Redesigning an antibody Fv against a bacterial HicA family toxin

The target, a HicA family addiction module toxin: MPKLPHLSGAAVVKALEKLGFVKVRQSGSHVIMRRGSKGCVVPMHGEVKVGTLAGLLRQADISPDEFIAVL

The starting Fv: VH: QVQLVQSGAEVKKPGASVKVSCKASGYTFTKYLINWMRQAPGQGLEWMGWINPKGGFSKYADKFQGRVTFTLDTSISTAYMELSRLRSDDTAVYYCAREERDTVSLDYWGQGTLVTVSS VL: DVVMTQSPLSLPVTLGQPASISCRSSQSLGGRFGDTDLHWYLQKPGQSPQLLIYKVSNRASGVPDRFSGSGSGTDFTLKISRVEAEDVGVYYCMQTYSVTATFGQGTKLEIK

Co-folded model of the target and the binder:
Amino acid sequence: MPKLPHLSGAAVVKALEKLGFVKVRQSGSHVIMRRGSKGCVVPMHGEVKVGTLAGLLRQADISPDEFIAVL
Amino acid sequence: QVQLVQSGAEVKKPGASVKVSCKASGYTFTKYLINWMRQAPGQGLEWMGWINPKGGFSKYADKFQGRVTFTLDTSISTAYMELSRLRSDDTAVYYCAREERDTVSLDYWGQGTLVTVSS
Amino acid sequence: DVVMTQSPLSLPVTLGQPASISCRSSQSLGGRFGDTDLHWYLQKPGQSPQLLIYKVSNRASGVPDRFSGSGSGTDFTLKISRVEAEDVGVYYCMQTYSVTATFGQGTKLEIK
């Protein structure tokens, strides 16, 4: 299982955009990202904890490998 | 009006490469992914992959990984598909199509490009 | 990869009669927002494919209301209430839920 890096919320959003996700809404410190029926909520912190990143990738049904490939 | 116009038919020998172009018009090119498909004579549609025109990241079907490359020229709103080390079973009509942002369906298709690989 | 299986692969139909095409996926296509990334395309003879139905049940622009889609999870159906001559062609389901999209094998509809 590949290790997920420590990333800012903005970096997570950019990586998801490379995978074809779009920002649908920003609510304060969170951004809602969607691609078709898939989606997740990205906290816009300076550093998103690895456990939080793993969780949002599961919400979006994106494997760690798929995510790491766009970094 | 959205339109995707592909380059003309190609005849290639085994071992060669082919590069098919797909020129987009009528929309903001960098906002929509371009998918590539092919269809061998008398056969079904086969998905080859997509490219995100914003930044150029590509995803390829496993079958084509290592033989296909998607590229872009955003200044002329054009996507390219290059398939290398051609063999006779690569004979097919190749299609580009725009991926709609919200539905992720392929809402506009190019006219197709016949690539014939024969010795 | 998600495998998409269509049935029947050949569908001869009498003009004016209904037609039904099945599409099955090897895994669920349901997303967290309650919609499903399953689409239908028609390829008429000698033409490029065209979008017919998106997200299971939504008709694309200009598609007649005799076409309808339904289904959930892994089982999806395209129905034509009254087949017309212009409906001849090959119908494909496609999933775009995965990062790697896949098509069904196609169902050839022809008038008998």
């Amino acid at each position: 299982m590949p290790k997920l890096p420590h990333l800012s919320g903005a970096a997570v959003v950019k990586a998801l955009e490379k995978l074809g996700f779009v920002k649908v809404r920003q609510s304060g410190s969170h951004v809602i990202m969607r691609r078709g029926s898939k989606g997740c909520v990205v906290p816009m912190h300076g550093e998103v904890k690895v456990g939080t990143l793993a969780g949002l990738l599961r919400q979006a049904d994106i494997s760690p490998d798929e995510f790491i490939a766009v970094l | 009006q959205v339109q995707l116009v592909q380059s003309g038919a190609e005849v290639k020998k085994p071992g060669a490469s082919v590069k098919v172009s797909c020129k987009a018009s009528g929309y903001t090119f960098t906002k929509y992914l371009i998918n590539w498909m092919r269809q061998a004579p008398g056969q079904g549609l086969e998905w080859m992959g997509w490219i995100n025109p914003k930044g150029g990241f590509s995803k390829y079907a496993d079958k084509f990984q290592g033989r296909v490359t998607f590229t872009l020229d955003t200044s002329i709103s054009t996507a390219y598909m290059e398939l290398s080390r051609l063999r006779s079973d690569d004979t097919a009509v190749y299609y580009c199509a725009r991926e709609e942002r919200d539905t992720v369906s392929l809402d506009y298709w190019g006219q197709g490009t016949l690539v014939t690989v024969s010795s | 990869d998600v495998v998409m299986t269509q049935s029947p692969l050949s569908l001869p139909v009498t003009l004016g009669q209904p037609a039904s095409i099945s599409c099955r996926s090897s895994q669920s296509l349901g997303g967290r927002f309650g919609d499903t990334d399953l689409h239908w395309y028609l390829q008429k003879p000698g033409q490029s494919p065209q979008l017919l139905i998106y997200k299971v049940s939504n008709r694309a622009s200009g598609v007649p209301d005799r076409f309808s889609g339904s289904g959930s999870g892994t089982d999806f159906t395209l129905k034509i209430s009254r087949v017309e001559a212009e409906d001849v062609g090959v119908y494909y389901c496609m999933q775009t839920y995965s990062v790697t999209a896949t098509f069904g094998q196609g169902t050839k509809l022809e008038i008998k």

The site centers on a target hairpin, where Arg34, Arg35, Lys38 and Gly39 flank a Gly36-Ser37 turn. It also includes a hydrophobic patch (Leu19, Ala69, Val70) and the acids Asp61 and Glu66. Binder residues carry H: or L: for the heavy or light chain, target residues have no prefix, and numbering is sequential along each chain. All structures and binding effects here are predictions, so experiments could tell a different story.

The first mutant, H:K54N + H:F57Y, is predicted to bind better than the start. H:Lys54 has no stable contact, while the shorter Asn grazes Glu17 and Lys18, possibly easing repulsion from the latter. H:Tyr57 keeps the Phe's packing against Leu19 and Val70 but not Ala69. Either change could be responsible, and both carry forward.

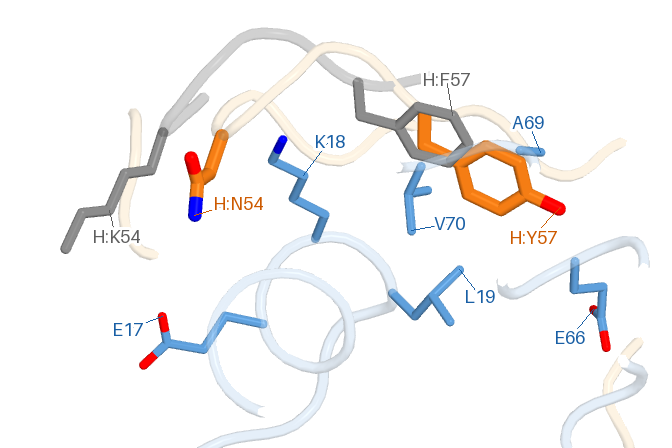
H:F57Y and H:K54N near Glu17, Lys18, Leu19 and Val70, with old side chains gray, new ones orange and target residues blue. In every panel, a dashed line is a polar contact in that particular model; the description keeps to bonds found in a majority of the models.

H:N52D + L:G31Q is predicted to bind far worse than the best design so far. H:Asn52 hydrogen bonds to the backbone of Glu17 and Lys18, and L:Gly31 just brushes Ser37. The mutant has no reliable pose, but Asp cannot donate a hydrogen bond as Asn does, and Gln may crowd the turn.

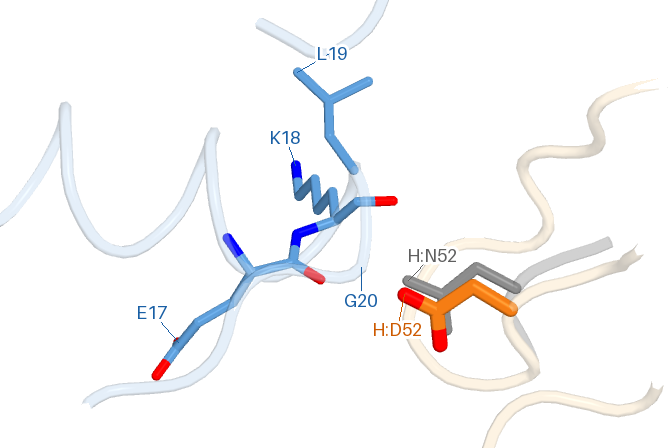
H:N52D beside Glu17, Lys18, Leu19 and Gly20.

With H:R101V + L:F33R, the Fv is predicted to bind much more weakly. H:Val101 still touches Val22, as the Arg does. L:Phe33, however, lies against Arg34, Lys38 and Gly39, and its replacement brings a positive charge close to Arg34 while bonding to the Ser37 backbone. Repulsion may be why the pose shifts and H:Tyr57 leaves Leu19 and Val70.

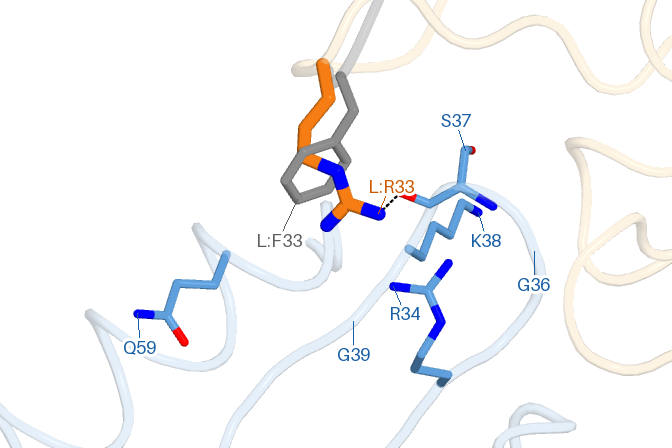
L:F33R near Arg34, Ser37 and Lys38, with the old binder overlaid on the new pose.

L:D35E + L:D37A is predicted to bind far worse. L:Asp35 makes a salt bridge with Arg34, and L:Asp37 sits against the turn, hydrogen bonding to both the backbone and side chain of Ser37. No dependable pose emerges. Ala cannot make those bonds, and the longer Glu may misplace its charge.

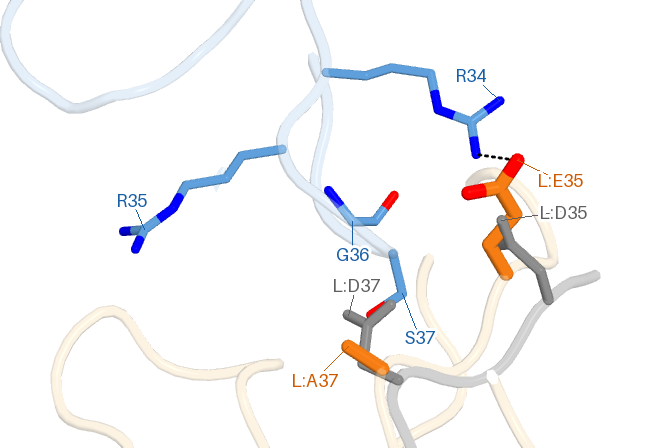
L:D35E and L:D37A at Arg34, Arg35, Gly36 and Ser37.

Next, L:D35N + L:Y97E is predicted to bind more weakly. Neutral L:Asn35 gives up the Arg34 salt bridge and hardly reaches Ser37. L:Glu97 keeps the backbone hydrogen bond to Lys38 but loses the ring's packing against it, and forms no salt bridge in return.

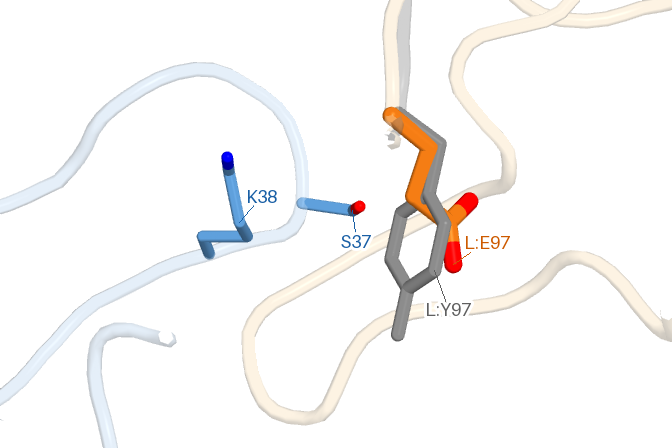
L:Y97E next to Ser37 and Lys38.

The mutant H:N52W + L:T36H is predicted to bind much worse, and it cannot be placed with confidence. L:Thr36 only skims Ser37, so the likelier cause is replacing the small amide at H:52, bonded to the Glu17 and Lys18 backbone, with a bulky indole.

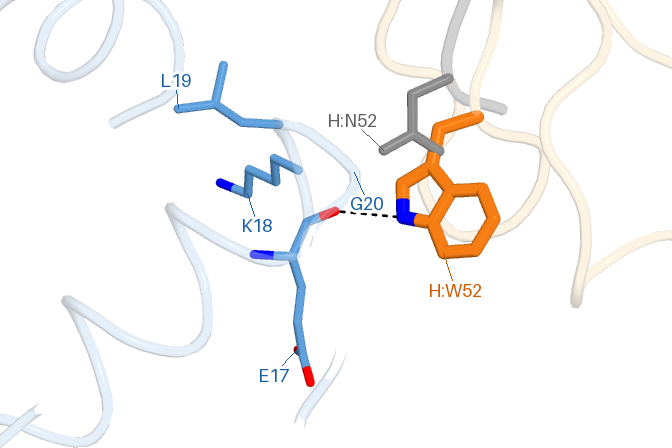
H:N52W beside target residues Glu17 through Gly20.

H:V104I + L:F33Y is predicted to bind more tightly and becomes the best design so far. H:Ile104 rests on Arg35 and Gly36 just as Val does, and L:Tyr33 covers Arg34, Lys38 and Gly39 like Phe. L:Arg32 even loses a backbone hydrogen bond to Ser37. The contacts don't explain the gain, though slightly larger side chains may fill the space better.

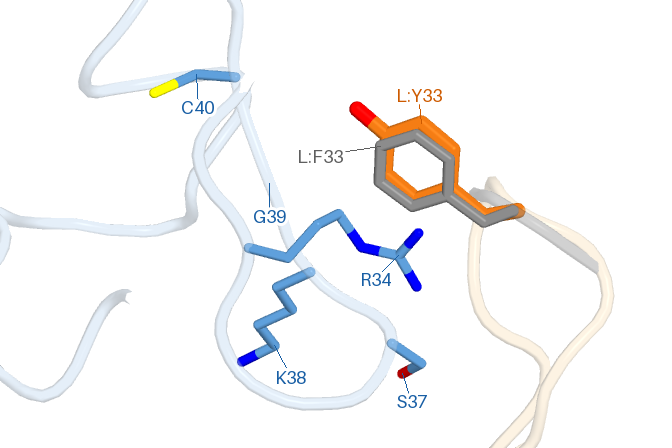
L:F33Y against Arg34, Lys38 and Gly39.

On that background, L:R32T + L:Y33H is predicted to bind far more weakly. L:Thr32 trades the Arg's contact with Gln59 for hydrogen bonds to the Ser37 and Gly39 backbone. L:His33 keeps Arg34 and adds a backbone bond to Ser37, but no longer covers Lys38 or Gly39, and H:Leu33 comes off Gly20. The extra hydrogen bonds apparently don't repay the lost packing.

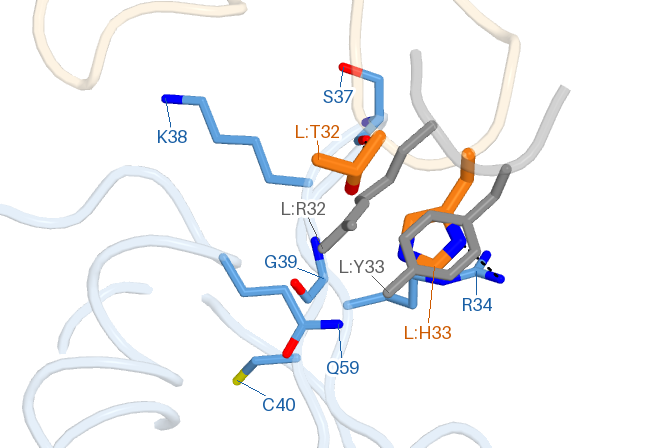
L:Y33H and L:R32T among Arg34, Ser37, Lys38, Gly39 and Gln59.

H:Y57D + L:D35L is predicted to bind much worse, with no trustworthy pose to inspect. The chemistry suggests two mismatches: a carboxylate replaces the ring lying on Leu19 and Val70, and a hydrocarbon replaces the acid paired with Arg34.

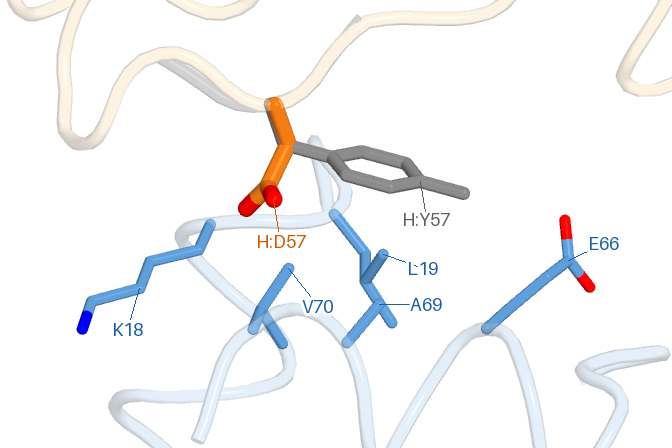
H:Y57D near Leu19, Ala69 and Val70, with the mutant overlaid on the earlier pose.

Given H:N52D + H:Y57R, the Fv is predicted to bind far more weakly. Its placement is again uncertain. It probably suffers from losing the donor to the Glu17 and Lys18 backbone, from putting a charge on Leu19 and Val70, or from both.

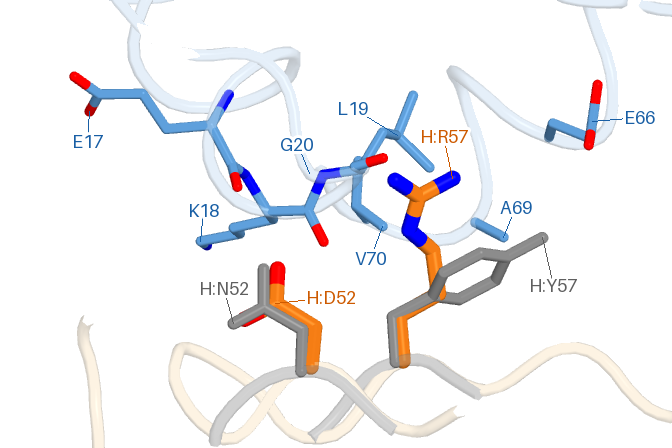
H:Y57R and H:N52D near Glu17, Lys18, Leu19 and Val70, overlaid on the earlier pose.

H:Y57N + L:G31S is predicted to bind worse. L:Ser31 turns the Gly's glancing contact with Ser37 into packing and a hydrogen bond to its backbone. Meanwhile H:Asn57 keeps Val70 but loses Leu19, which suggests that covering the hydrophobic patch matters more.

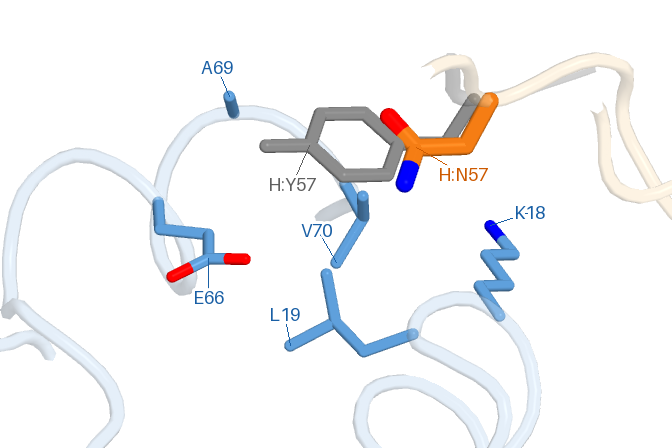
H:Y57N facing Leu19, Ala69 and Val70.

The mutant H:N54E + H:R101F is predicted to bind much more weakly. In the best design so far, H:Asn54 lightly brushes Glu17 and Lys18, and H:Arg101 rests against Val22. The mutant's pose is too uncertain to show what replaces those contacts. The new acid may be repelled by Glu17, or the rigid Phe ring may fit beside Val22 less well than the flexible Arg.

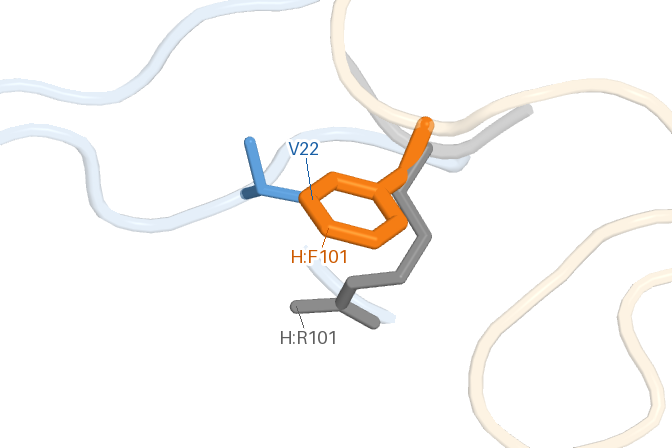
H:R101F next to Val22.

The pair L:Y97F + L:V99R is predicted to bind better, and both changes are kept. L:Phe97 preserves the packing and backbone hydrogen bond with Lys38, so the hydroxyl looks dispensable. L:Val99 scarcely reaches Lys38, Asp61 and Glu66, whereas Arg forms salt bridges with both acids, lies along Asp61 and bonds to its backbone. That is the likeliest source of the gain, although H:Tyr57 also picks up Ala69.

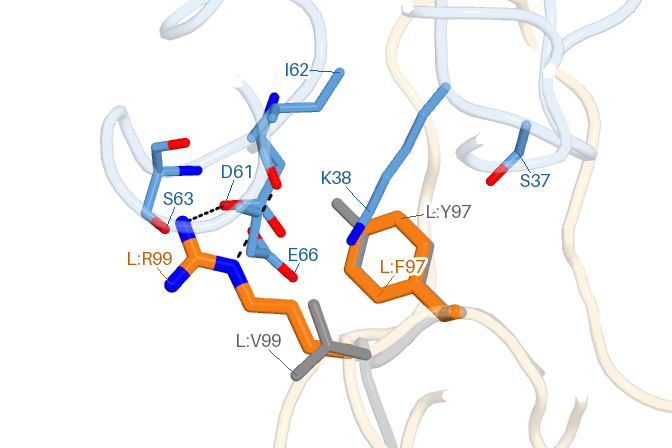
L:V99R and L:Y97F with Lys38, Asp61 and Glu66.

Against this new best design so far, H:I104P + L:F97Y is predicted to bind more weakly. Tyr makes the same Lys38 contacts as Phe, but H:Pro104 loses Arg35 and retains only Gly36. L:Tyr33 also slips off Lys38 and L:Lys55 off Gly36, so the proline may loosen the fit around the hairpin.

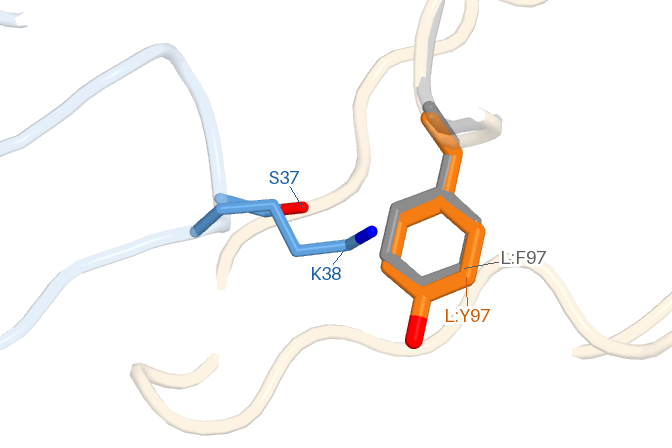
L:F97Y next to Ser37 and Lys38.

H:I104L + L:Y33F is predicted to bind about as well as the best design so far, and is not adopted. Leu still meets Arg35 and Gly36, and Phe still covers Arg34, Lys38 and Gly39. H:Leu33 loses Gly20 and L:Lys55 loses Gly36, with no evident net cost.

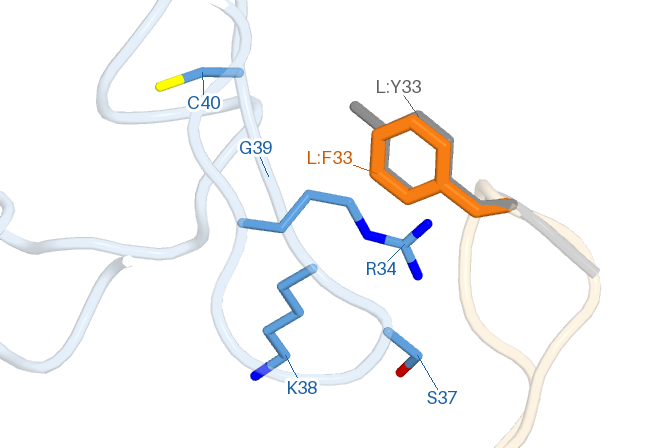
L:Y33F against Arg34, Lys38 and Gly39.

With H:I104E + L:D35T, the Fv is predicted to bind far worse. H:Glu104 keeps the Ile's contacts and adds salt bridges to Arg35 and Lys38, and L:Asp37 now pairs with Lys38 too. But L:Thr35 drops the Arg34 salt bridge, and L:Phe97 no longer lies against Lys38. Those losses, perhaps with the cost of stripping water from the Glu, seem to outweigh the new ion pairs.

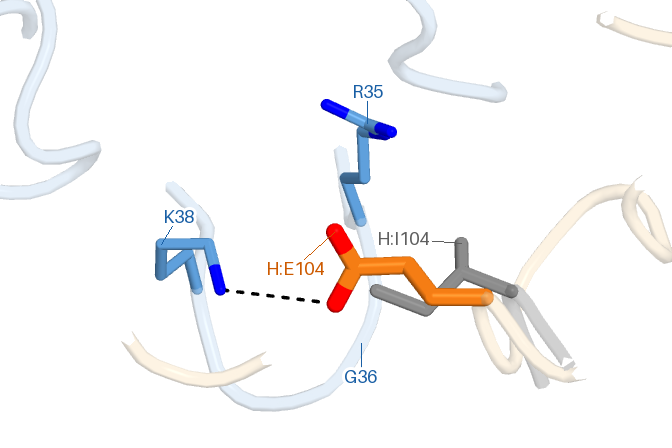
H:I104E beside Arg35, Gly36 and Lys38.

The best design overall carries H:K54N + H:F57Y + H:V104I + L:F33Y + L:Y97F + L:V99R. It is predicted to bind much more tightly than the start, with a confidently modelled interface.

Its sequence: VH: QVQLVQSGAEVKKPGASVKVSCKASGYTFTKYLINWMRQAPGQGLEWMGWINPNGGYSKYADKFQGRVTFTLDTSISTAYMELSRLRSDDTAVYYCAREERDTISLDYWGQGTLVTVSS VL: DVVMTQSPLSLPVTLGQPASISCRSSQSLGGRYGDTDLHWYLQKPGQSPQLLIYKVSNRASGVPDRFSGSGSGTDFTLKISRVEAEDVGVYYCMQTFSRTATFGQGTKLEIK

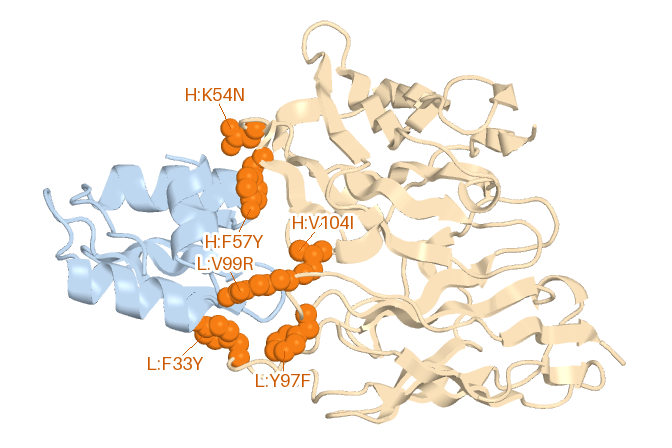
The whole final complex, with the target pale blue, the binder pale orange and side chains that differ from the start as orange spheres.

Since the changes come in pairs, preferences at single positions are inferences. Around the basic hairpin, the predictions favor Asp at L:35 for Arg34, Asp at L:37 for Ser37, Phe or Tyr at L:33, an aromatic ring at L:97 against Lys38, and Ile or Leu at H:104. H:Glu99, never varied, pairs with Arg35. Beyond the hairpin, they favor Asn at H:52 for the Glu17 and Lys18 backbone, an aromatic ring at H:57 on the hydrophobic patch, and Arg at L:99 to reach Asp61 and Glu66.

They disfavor replacing L:Asp35 or H:Asn52, placing a positive charge at L:33 beside Arg34, and swapping the interface rings for charged or small polar side chains. On this target, new hydrogen bonds and salt bridges accompany better predicted binding only when the existing packing and the Arg34 salt bridge survive.